# Mutating a minibinder against a ComF family protein

Target, a ComF family protein from Burkholderiaceae: MSQRTICVECDGVYWNEARLRCVCCALPLPSSSRRRPNGQARYVCSDCASAPPPFDATLALADYRAPLDGLALGLKFRARLALGREFADRLARLADDLFDTVDRPDVLAPVPLARKRLIERGFNQAWEIARPLARALHIPGDAALIRRDIDTAPQSRLDLEARRHNVDTAFTVAKPVRGMHAAIVDDVMTSGATLEALARTLKAAGARRVTNFVVLRTPKN

Starting binder, 66 residues: DFVDLLLRFLNSDEFYDEYEAYLERRERRGDNDDSDEALFRAFLEFVRAYARRRGYDTSEVDRYLN

Structure prediction before any mutation:
């Protein structure tokens, strides 16, 4: 039965509530490290210190220990939305400490699904977390801010040639972000490659700061 | 473009409220087939009706229903 609900309160094995994490990429830090009493997350892992990613901060709720195919595996629509609200509330509480020292985001957007996946599924799980998170943080949410390599006909042959020579571009920013602090939401962060590409795209479009929110972070190893 | 239409609707709380009501009516009619194929068709039928009530062109949605 693939429709089993993951009960966050009932499945404490998957959630690492007190884990100190890298402020940049949210990887867990050695267990001897503790959060400071005021909740500030100032520690950076060695990889991010030596080779900073293009995003500025990442908040994560837990280490990934469940199958990659579903935080909301098998949930019907109402239960899926309720789970998204639960994750959003938890992420908003983590964000309070960060936004005491950093300007709050101007816009919050999900990592977009590929065109085919969005049509087939009818929903974007990252948006089902982002939508209530934007409300909890009192920030505008926008499911359409970022497009994932949508195949629109090139306006010219120069556009087509640019795409051929620059084949690594996966995302497009569909609305102005210059000078903005953008928050990006995903359900699972594995290697971070998707969020790195997204942050590069946002920064190239003029965004000032990029903060990631994820529910699960895959530990290295 | 159908993806553009979907993204517009996903930005609307009304879309979610109406889809929940649609699913409740579907269940009350006895349509409880929760297979991926059945849910995908139900979603497309809802999107078509939602788009039509708001004056959007539904020709691209119709292609996915056929």
């Amino acid at each position: 039965m693939s429709q089993r609900t993951i009960c966050v309160e009932c499945d404490g094995v998957y959630w690492n509530e007190a884990r100190l994490r890298c402020v940049c990429c949210a990887l867990p830090l050695p267990s001897s490290s503790r959060r400071r009493p005021n909740g500030q997350a100032r520690y950076v892992c060695s990889d991010c210190a030596s080779a900073p990613p293009p995003f500025d901060a990442t908040l994560a709720l837990a280490d990934y220990r469940a199958p990659l195919d579903g935080l909301a595996l098998g949930l019907k629509f109402r239960a899926r939305l309720a789970l998204g609200r639960e994750f959003a509330d938890r992420l908003a509480r983590l964000a309070d400490d960060l936004f005491d020292t950093v300007d709050r985001p101007d816009v919050l957007a999900p990592v977009p699904l590929a065109r085919k996946r969005l049509i087939e599924r009818g929903f974007n799980q990252a948006w089902e977390i982002a939508r209530p998170l934007a409300r909890a943080l009192h920030i505008p949410g926008d499911a359409a801010l970022i497009r994932r390599d949508i195949d629109t006909a090139p306006q010219s042959r120069l556009d087509l040639e640019a795409r051929r020579h620059n084949v690594d571009t996966a995302f497009t920013v569909a609305k102005p972000v210059r000078g903005m602090h953008a928050a990006i939401v995903d359900d699972v962060m594995t290697s971070g490659a998707t969020l790195e590409a997204l942050a590069r795209t946002l920064k190239a479009a003029g965004a000032r700061r990029v903060t990631n929110f994820v529910v699960l972070r895959t530990p290295k190893n | 473009d159908f993806v553009d239409l979907l993204l517009r609707f996903l930005n609307s709380d009304e879309f979610y409220d109406e889809y929940e009501a649609y699913l409740e009516r579907r269940e009350r009619r006895g349509d409880n087939d929760d297979s991926d194929e059945a849910l995908f068709r139900a979603f497309l039928e809802f999107v078509r009706a939602y788009a039509r009530r708001r004056g959007y062109d539904t020709s691209e949605v119709d292609r996915y229903l056929n």

All structures and binding effects described here come from computation, and none should be taken as a laboratory result.

The site combines nonpolar side chains with several basic ones. The binder's first helix lies along the target's Arg115, Leu118 and Ile119 and reaches Trp127, the loop from Asp142 to Ala144, and the strand residue Arg147. Its second helix covers the target's Phe77 and Leu81 and forms salt bridges with Arg78, Arg131 and Arg135.

Each variant is compared with the parent sequence, meaning the best design up to that point.

## 1. Tyr16 to Asp

What happens when Tyr16, in the binder's second helix, becomes Asp?

Prediction: The variant ranks far worse, and the parent sequence stays. Tyr16 rests against the target's Phe77, Leu81 and Arg131 and hydrogen-bonds to Trp127. With Asp, the binder cannot be placed reliably. A short, charged side chain probably cannot cover the nonpolar surface that the ring occupies.

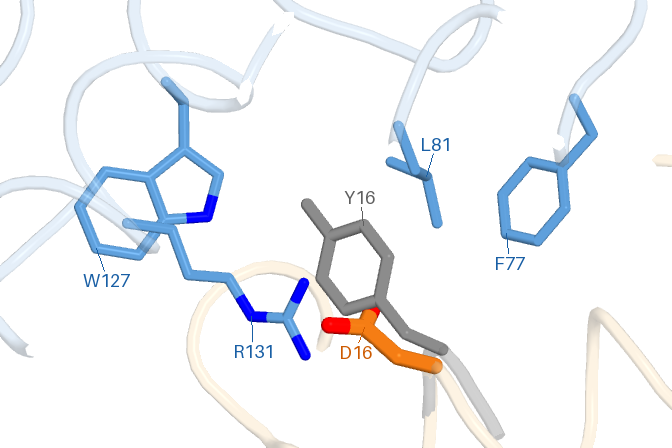
Tyr16 to Asp, overlaid near the target's Phe77, Leu81, Trp127 and Arg131, with the old side chain gray, the new one orange and target residues blue. Only one of the repeated predictions is pictured each time, with dashes for its possible hydrogen bonds; the text goes by what most predictions agree on, which may be fewer bonds.

## 2. Tyr16 to Leu

How does Leu fare in place of Tyr16?

Prediction: This variant is a poorer predicted binder and is set aside. The binder adopts another pose, with Leu16 against the target's Arg65, Pro67 and Leu68. Leu is nonpolar but has neither a ring nor a hydroxyl, which suggests that hydrophobicity alone does not hold the original arrangement around Phe77 and Trp127.

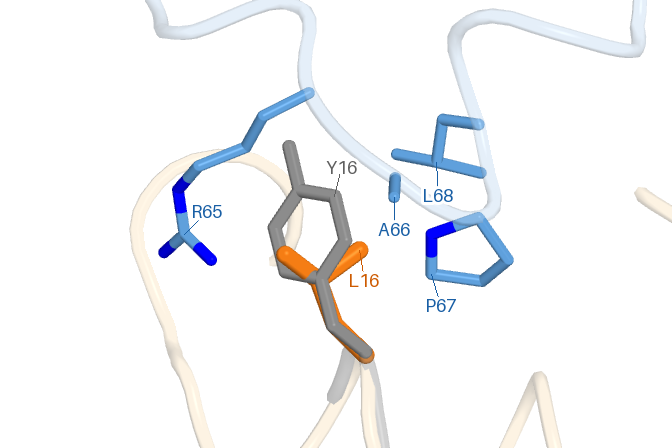
Tyr16 to Leu, overlaid near the target's Arg65, Ala66, Pro67 and Leu68.

## 3. Asp34 to Glu

What is the effect of changing Asp34, in a binder loop, to Glu?

Prediction: The mutation is predicted to be harmless but brings no clear gain, so Asp stays. Both acids form a salt bridge with the target's Lys76, and the longer Glu also lies against that lysine. The loop seems able to present the charge at either length.

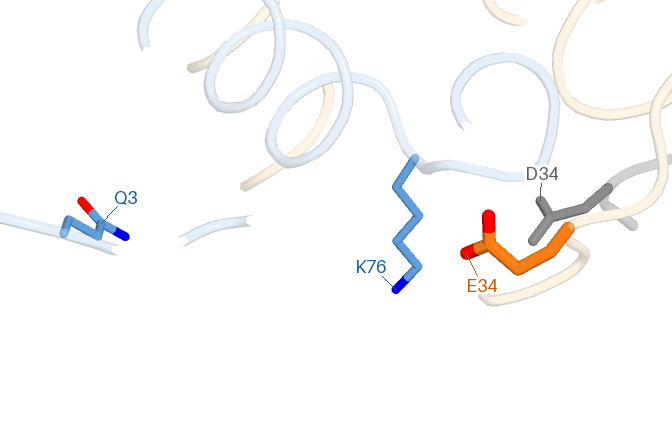
Asp34 to Glu, with the target's Gln3 and Lys76.

## 4. Leu23 to Met

What follows if Leu23, in the second helix, becomes Met?

Prediction: The variant scores far below the parent sequence and is dropped. Leu23 sits against the target's Phe77, whereas Met yields no dependable pose. Met is also hydrophobic, but longer and more flexible, so the particular shape of Leu may matter beside this ring.

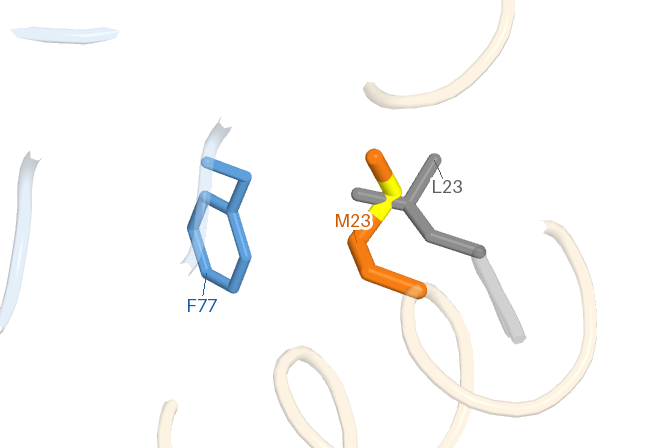
Leu23 to Met, with the target's Phe77.

## 5. Leu7 to Met

How does the first helix respond when Leu7 becomes Met?

Prediction: Predicted affinity decreases sharply, and Leu is retained. Leu7 contacts the target's Ala144 and Arg147, but with Met the position of the binder becomes uncertain. An unbranched side chain may fill this space less well, although there is no trustworthy structure to confirm it.

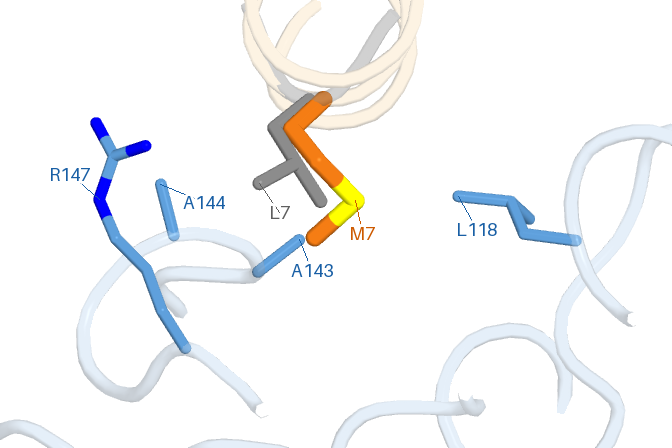
Leu7 to Met, with the target's Leu118, Ala143, Ala144 and Arg147.

## 6. Leu23 to Ile

What does exchanging Leu23 for its isomer Ile do?

Prediction: This variant ranks far worse and is not carried forward. Ile23 touches the target's Phe77 just as Leu does, so the contacts do not explain the drop. Ile branches closer to the backbone, which might disturb the helix or the fit against the ring.

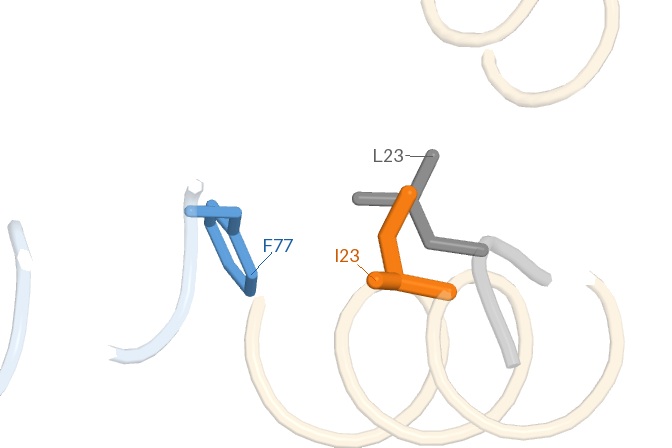
Leu23 to Ile, with the target's Phe77.

## 7. Leu10 to Arg

What happens if Leu10, in the first helix, becomes Arg?

Prediction: The mutation is predicted to be very harmful, leaving the parent sequence unchanged. Leu10 hydrogen-bonds to the target's Trp127 through its backbone. Arg has the same backbone groups, yet no credible complex emerges. Its long, positively charged side chain may be hard to accommodate on a surface already rich in arginines.

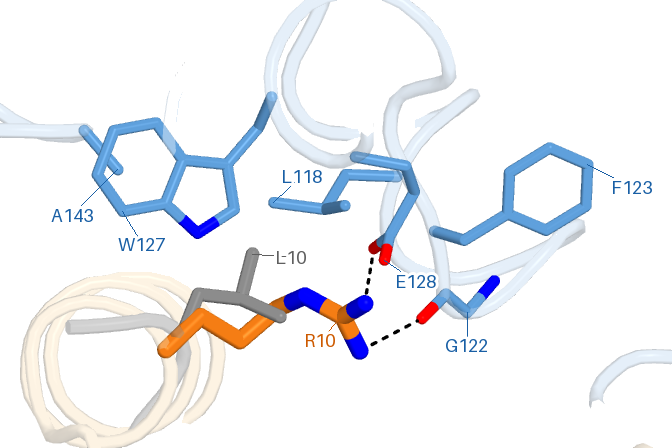
Leu10 to Arg, with the target's Leu118, Gly122, Phe123, Trp127, Glu128 and Ala143.

## 8. Tyr19 to Ala

What comes of shortening Tyr19, in the second helix, to Ala?

Prediction: The result is a much poorer predicted binder, so Tyr stays. Tyr19 joins the binder's Tyr16, Glu20 and Leu23 around the target's Phe77, and the Ala variant has no well-defined pose. A methyl group presumably leaves too much of that aromatic surface uncovered.

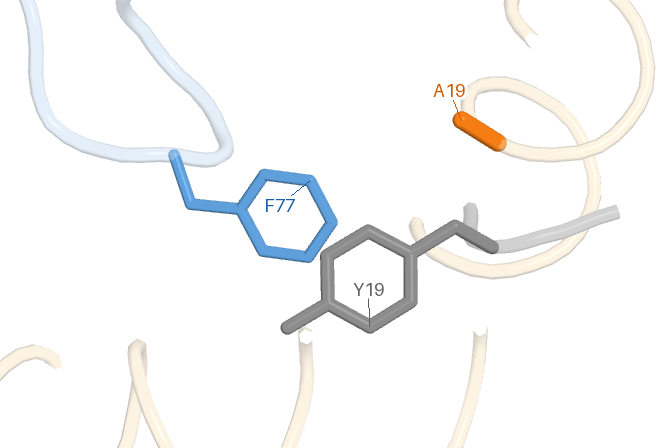
Tyr19 to Ala, with the target's Phe77.

## 9. Leu7 to Ile

How does Ile perform in place of Leu7?

Prediction: It scores far below the parent sequence and is discarded. The packing of Leu7 against the target's Ala144 and Arg147 gives way to an uncertain placement, as it does with Met. Both substitutes resemble Leu in size and hydrophobicity, so shape is the likelier requirement.

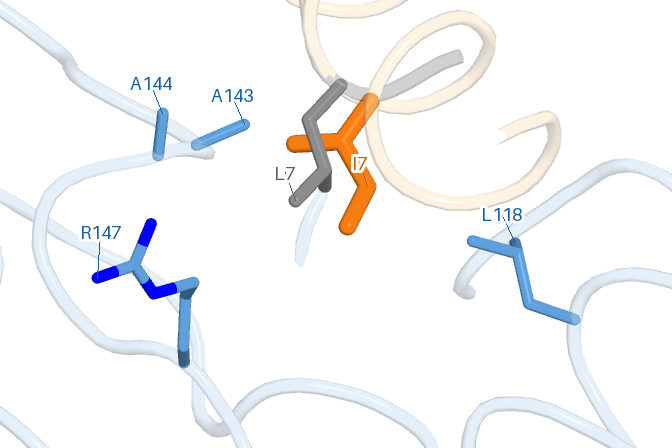
Leu7 to Ile, with the target's Leu118, Ala143, Ala144 and Arg147.

## 10. Tyr16 to Gln

What is the effect of replacing Tyr16 with Gln?

Prediction: Predicted affinity decreases, and Tyr remains. The binder shifts to a different pose in which Gln16 meets the target's Arg65. An amide can form hydrogen bonds, but it apparently cannot stand in for a ring among the target's Phe77, Leu81 and Arg131.

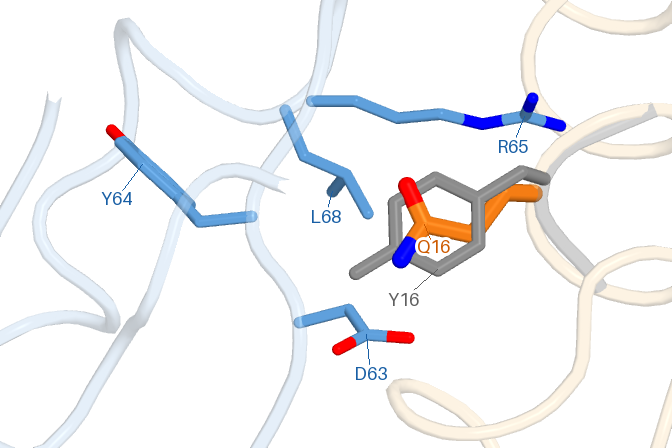
Tyr16 to Gln, overlaid near the target's Asp63, Tyr64, Arg65 and Leu68.

## 11. Asp4 to Asn

What happens when Asp4, in the first helix, becomes Asn?

Prediction: The variant ranks far worse, so Asp is kept. Asp4 forms a salt bridge with the target's Arg147, while the Asn variant cannot be positioned with confidence. Asn preserves the size and removes the charge, which points to the negative charge as the important feature.

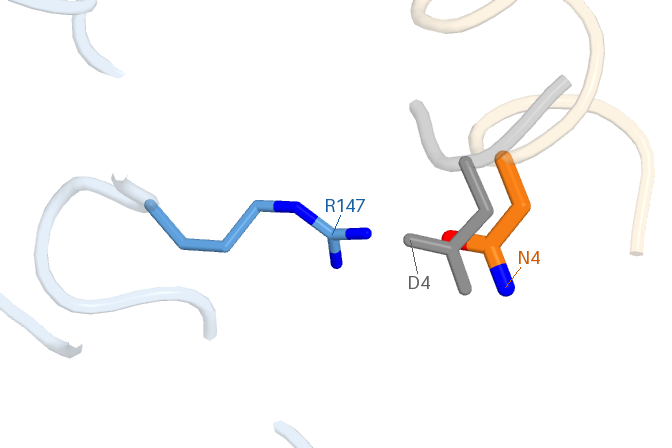
Asp4 to Asn, overlaid near the target's Arg147.

## 12. Tyr16 to Glu

How does the design fare with Tyr16 changed to Glu?

Prediction: This mutation is predicted to be strongly harmful and is not adopted. In an altered pose, Glu16 lies against the target's Arg65 and forms a salt bridge with it. That pairing does not appear to make up for the tyrosine's contacts around Phe77 and Trp127. Both acids do worse here than Leu or Gln, suggesting that negative charge adds to the cost of losing the ring.

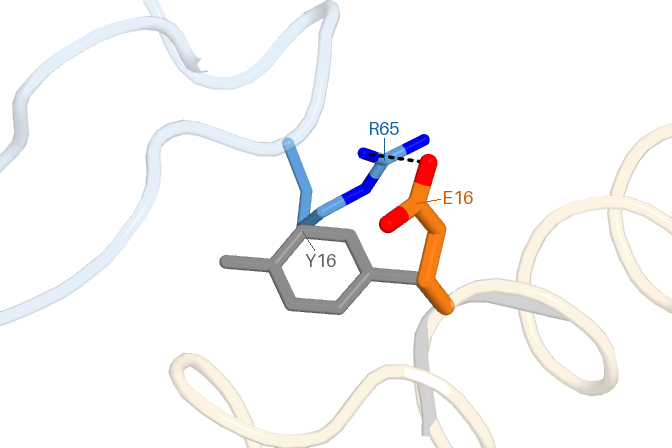
Tyr16 to Glu, overlaid near the target's Arg65.

## 13. Val3 to Ala

What comes of shortening Val3, in the first helix, to Ala?

Prediction: The variant is a better predicted binder and becomes the parent sequence. Ala3 keeps the valine's contacts with the target's Arg115 and Ile119, while the binder's Leu7 loses its packing against Ala144 and Arg147. The contacts offer no clear reason for the gain. Ala favors helices more than Val does, and its smaller size may let this helix settle more comfortably.

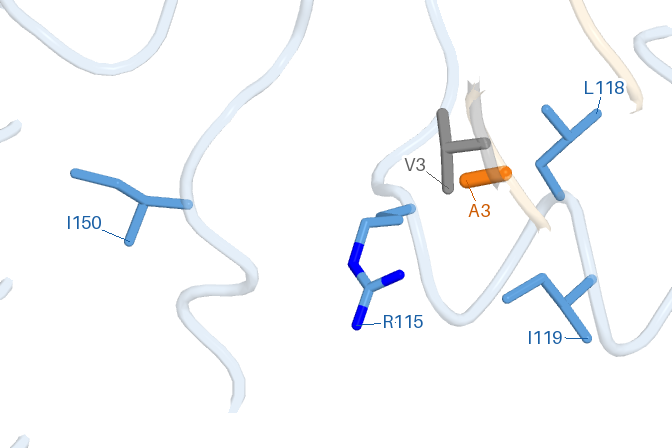
Val3 to Ala, with the target's Arg115, Leu118, Ile119 and Ile150.

## 14. Leu23 to Glu

With Ala3 in place, what does changing Leu23 to Glu do?

Prediction: The variant scores below the parent sequence, so Leu stays. Glu23 still touches the target's Phe77, and the binder's Tyr16 gains a hydrogen bond to the target's Glu128. A carboxylate is probably a less suitable neighbor for the ring. Charge cannot be the whole story at this position, however, because Met and Ile lose more against their own parent sequence.

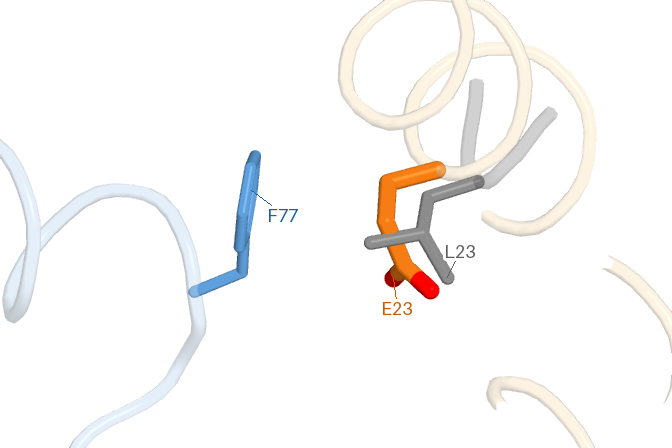
Leu23 to Glu, with the target's Phe77.

## 15. Leu10 to His

In the same parent sequence, what happens if Leu10 becomes His?

Prediction: Predicted affinity increases greatly, and the mutation is carried forward. His10 keeps the backbone hydrogen bond to the target's Trp127, adds one to the backbone of Gly122, and nestles against Phe123 and Trp127. The binder's Phe15 and Tyr16 now reach the target's Phe123 too, and Tyr16 also packs against Trp127. A compact, polar ring seems to suit this spot, offering aromatic packing and a hydrogen bond in a combination that neither Leu nor Arg provides.

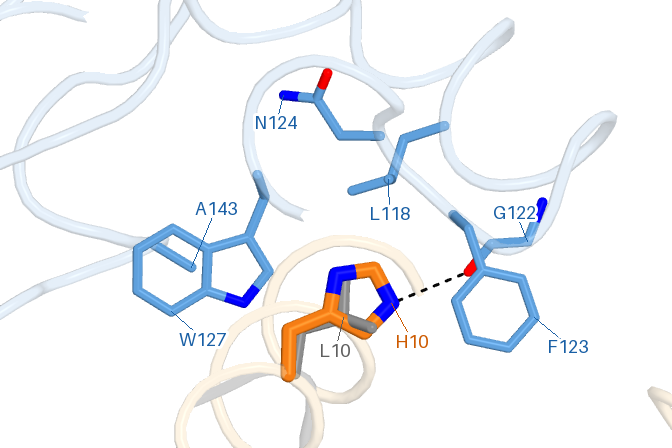
Leu10 to His, with the target's Leu118, Gly122, Phe123, Asn124, Trp127 and Ala143.

## The resulting design

The best design carries Val3 to Ala and Leu10 to His. It ranks far better than the starting binder, and its interface is predicted with confidence.

Final binder: DFADLLLRFHNSDEFYDEYEAYLERRERRGDNDDSDEALFRAFLEFVRAYARRRGYDTSEVDRYLN

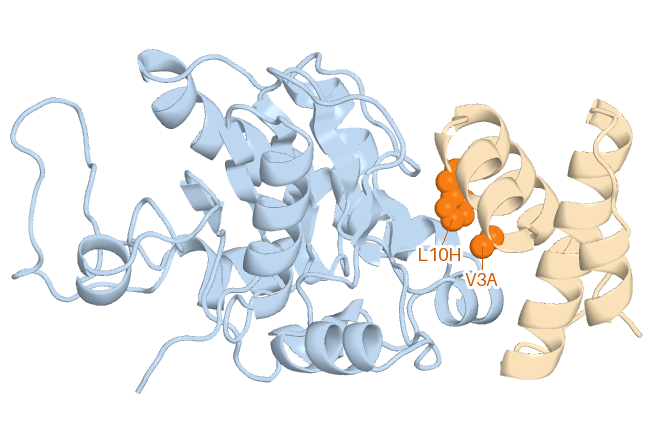
The whole final complex, with the target pale blue, the binder pale orange and the side chains that differ from the start as orange spheres.

## What this target wants from a binder

The predictions favor rings facing the target's aromatic residues Phe77, Phe123 and Trp127. On the binder, that means His at position 10, which also hydrogen-bonds to the Gly122 backbone, and Tyr at positions 16 and 19, with Phe15 and Phe43 adding packing against Phe123.

Among the aliphatic side chains tried, the predictions prefer Ala at binder position 3, beside the target's Arg115 and Ile119. They prefer Leu at position 7, which ends up against Leu118, Ala143 and Ala144, and at position 23, against Phe77.

Binder acids meet the target's basic residues, with the strongest evidence for Asp4 opposite Arg147. The final model also pairs Asp13 with Arg131 and Arg135, Glu20 and Glu24 with Arg78, and Glu27 with Lys76, though no variant tests these. Position 34 accepts either Asp or Glu.

The changes to avoid, by these predictions, are removing the ring at binder position 16 or 19, neutralizing Asp4, and placing Arg at position 10 or Glu at position 23. Even the conservative swaps of Leu7 or Leu23 to Met or Ile carry a large predicted cost.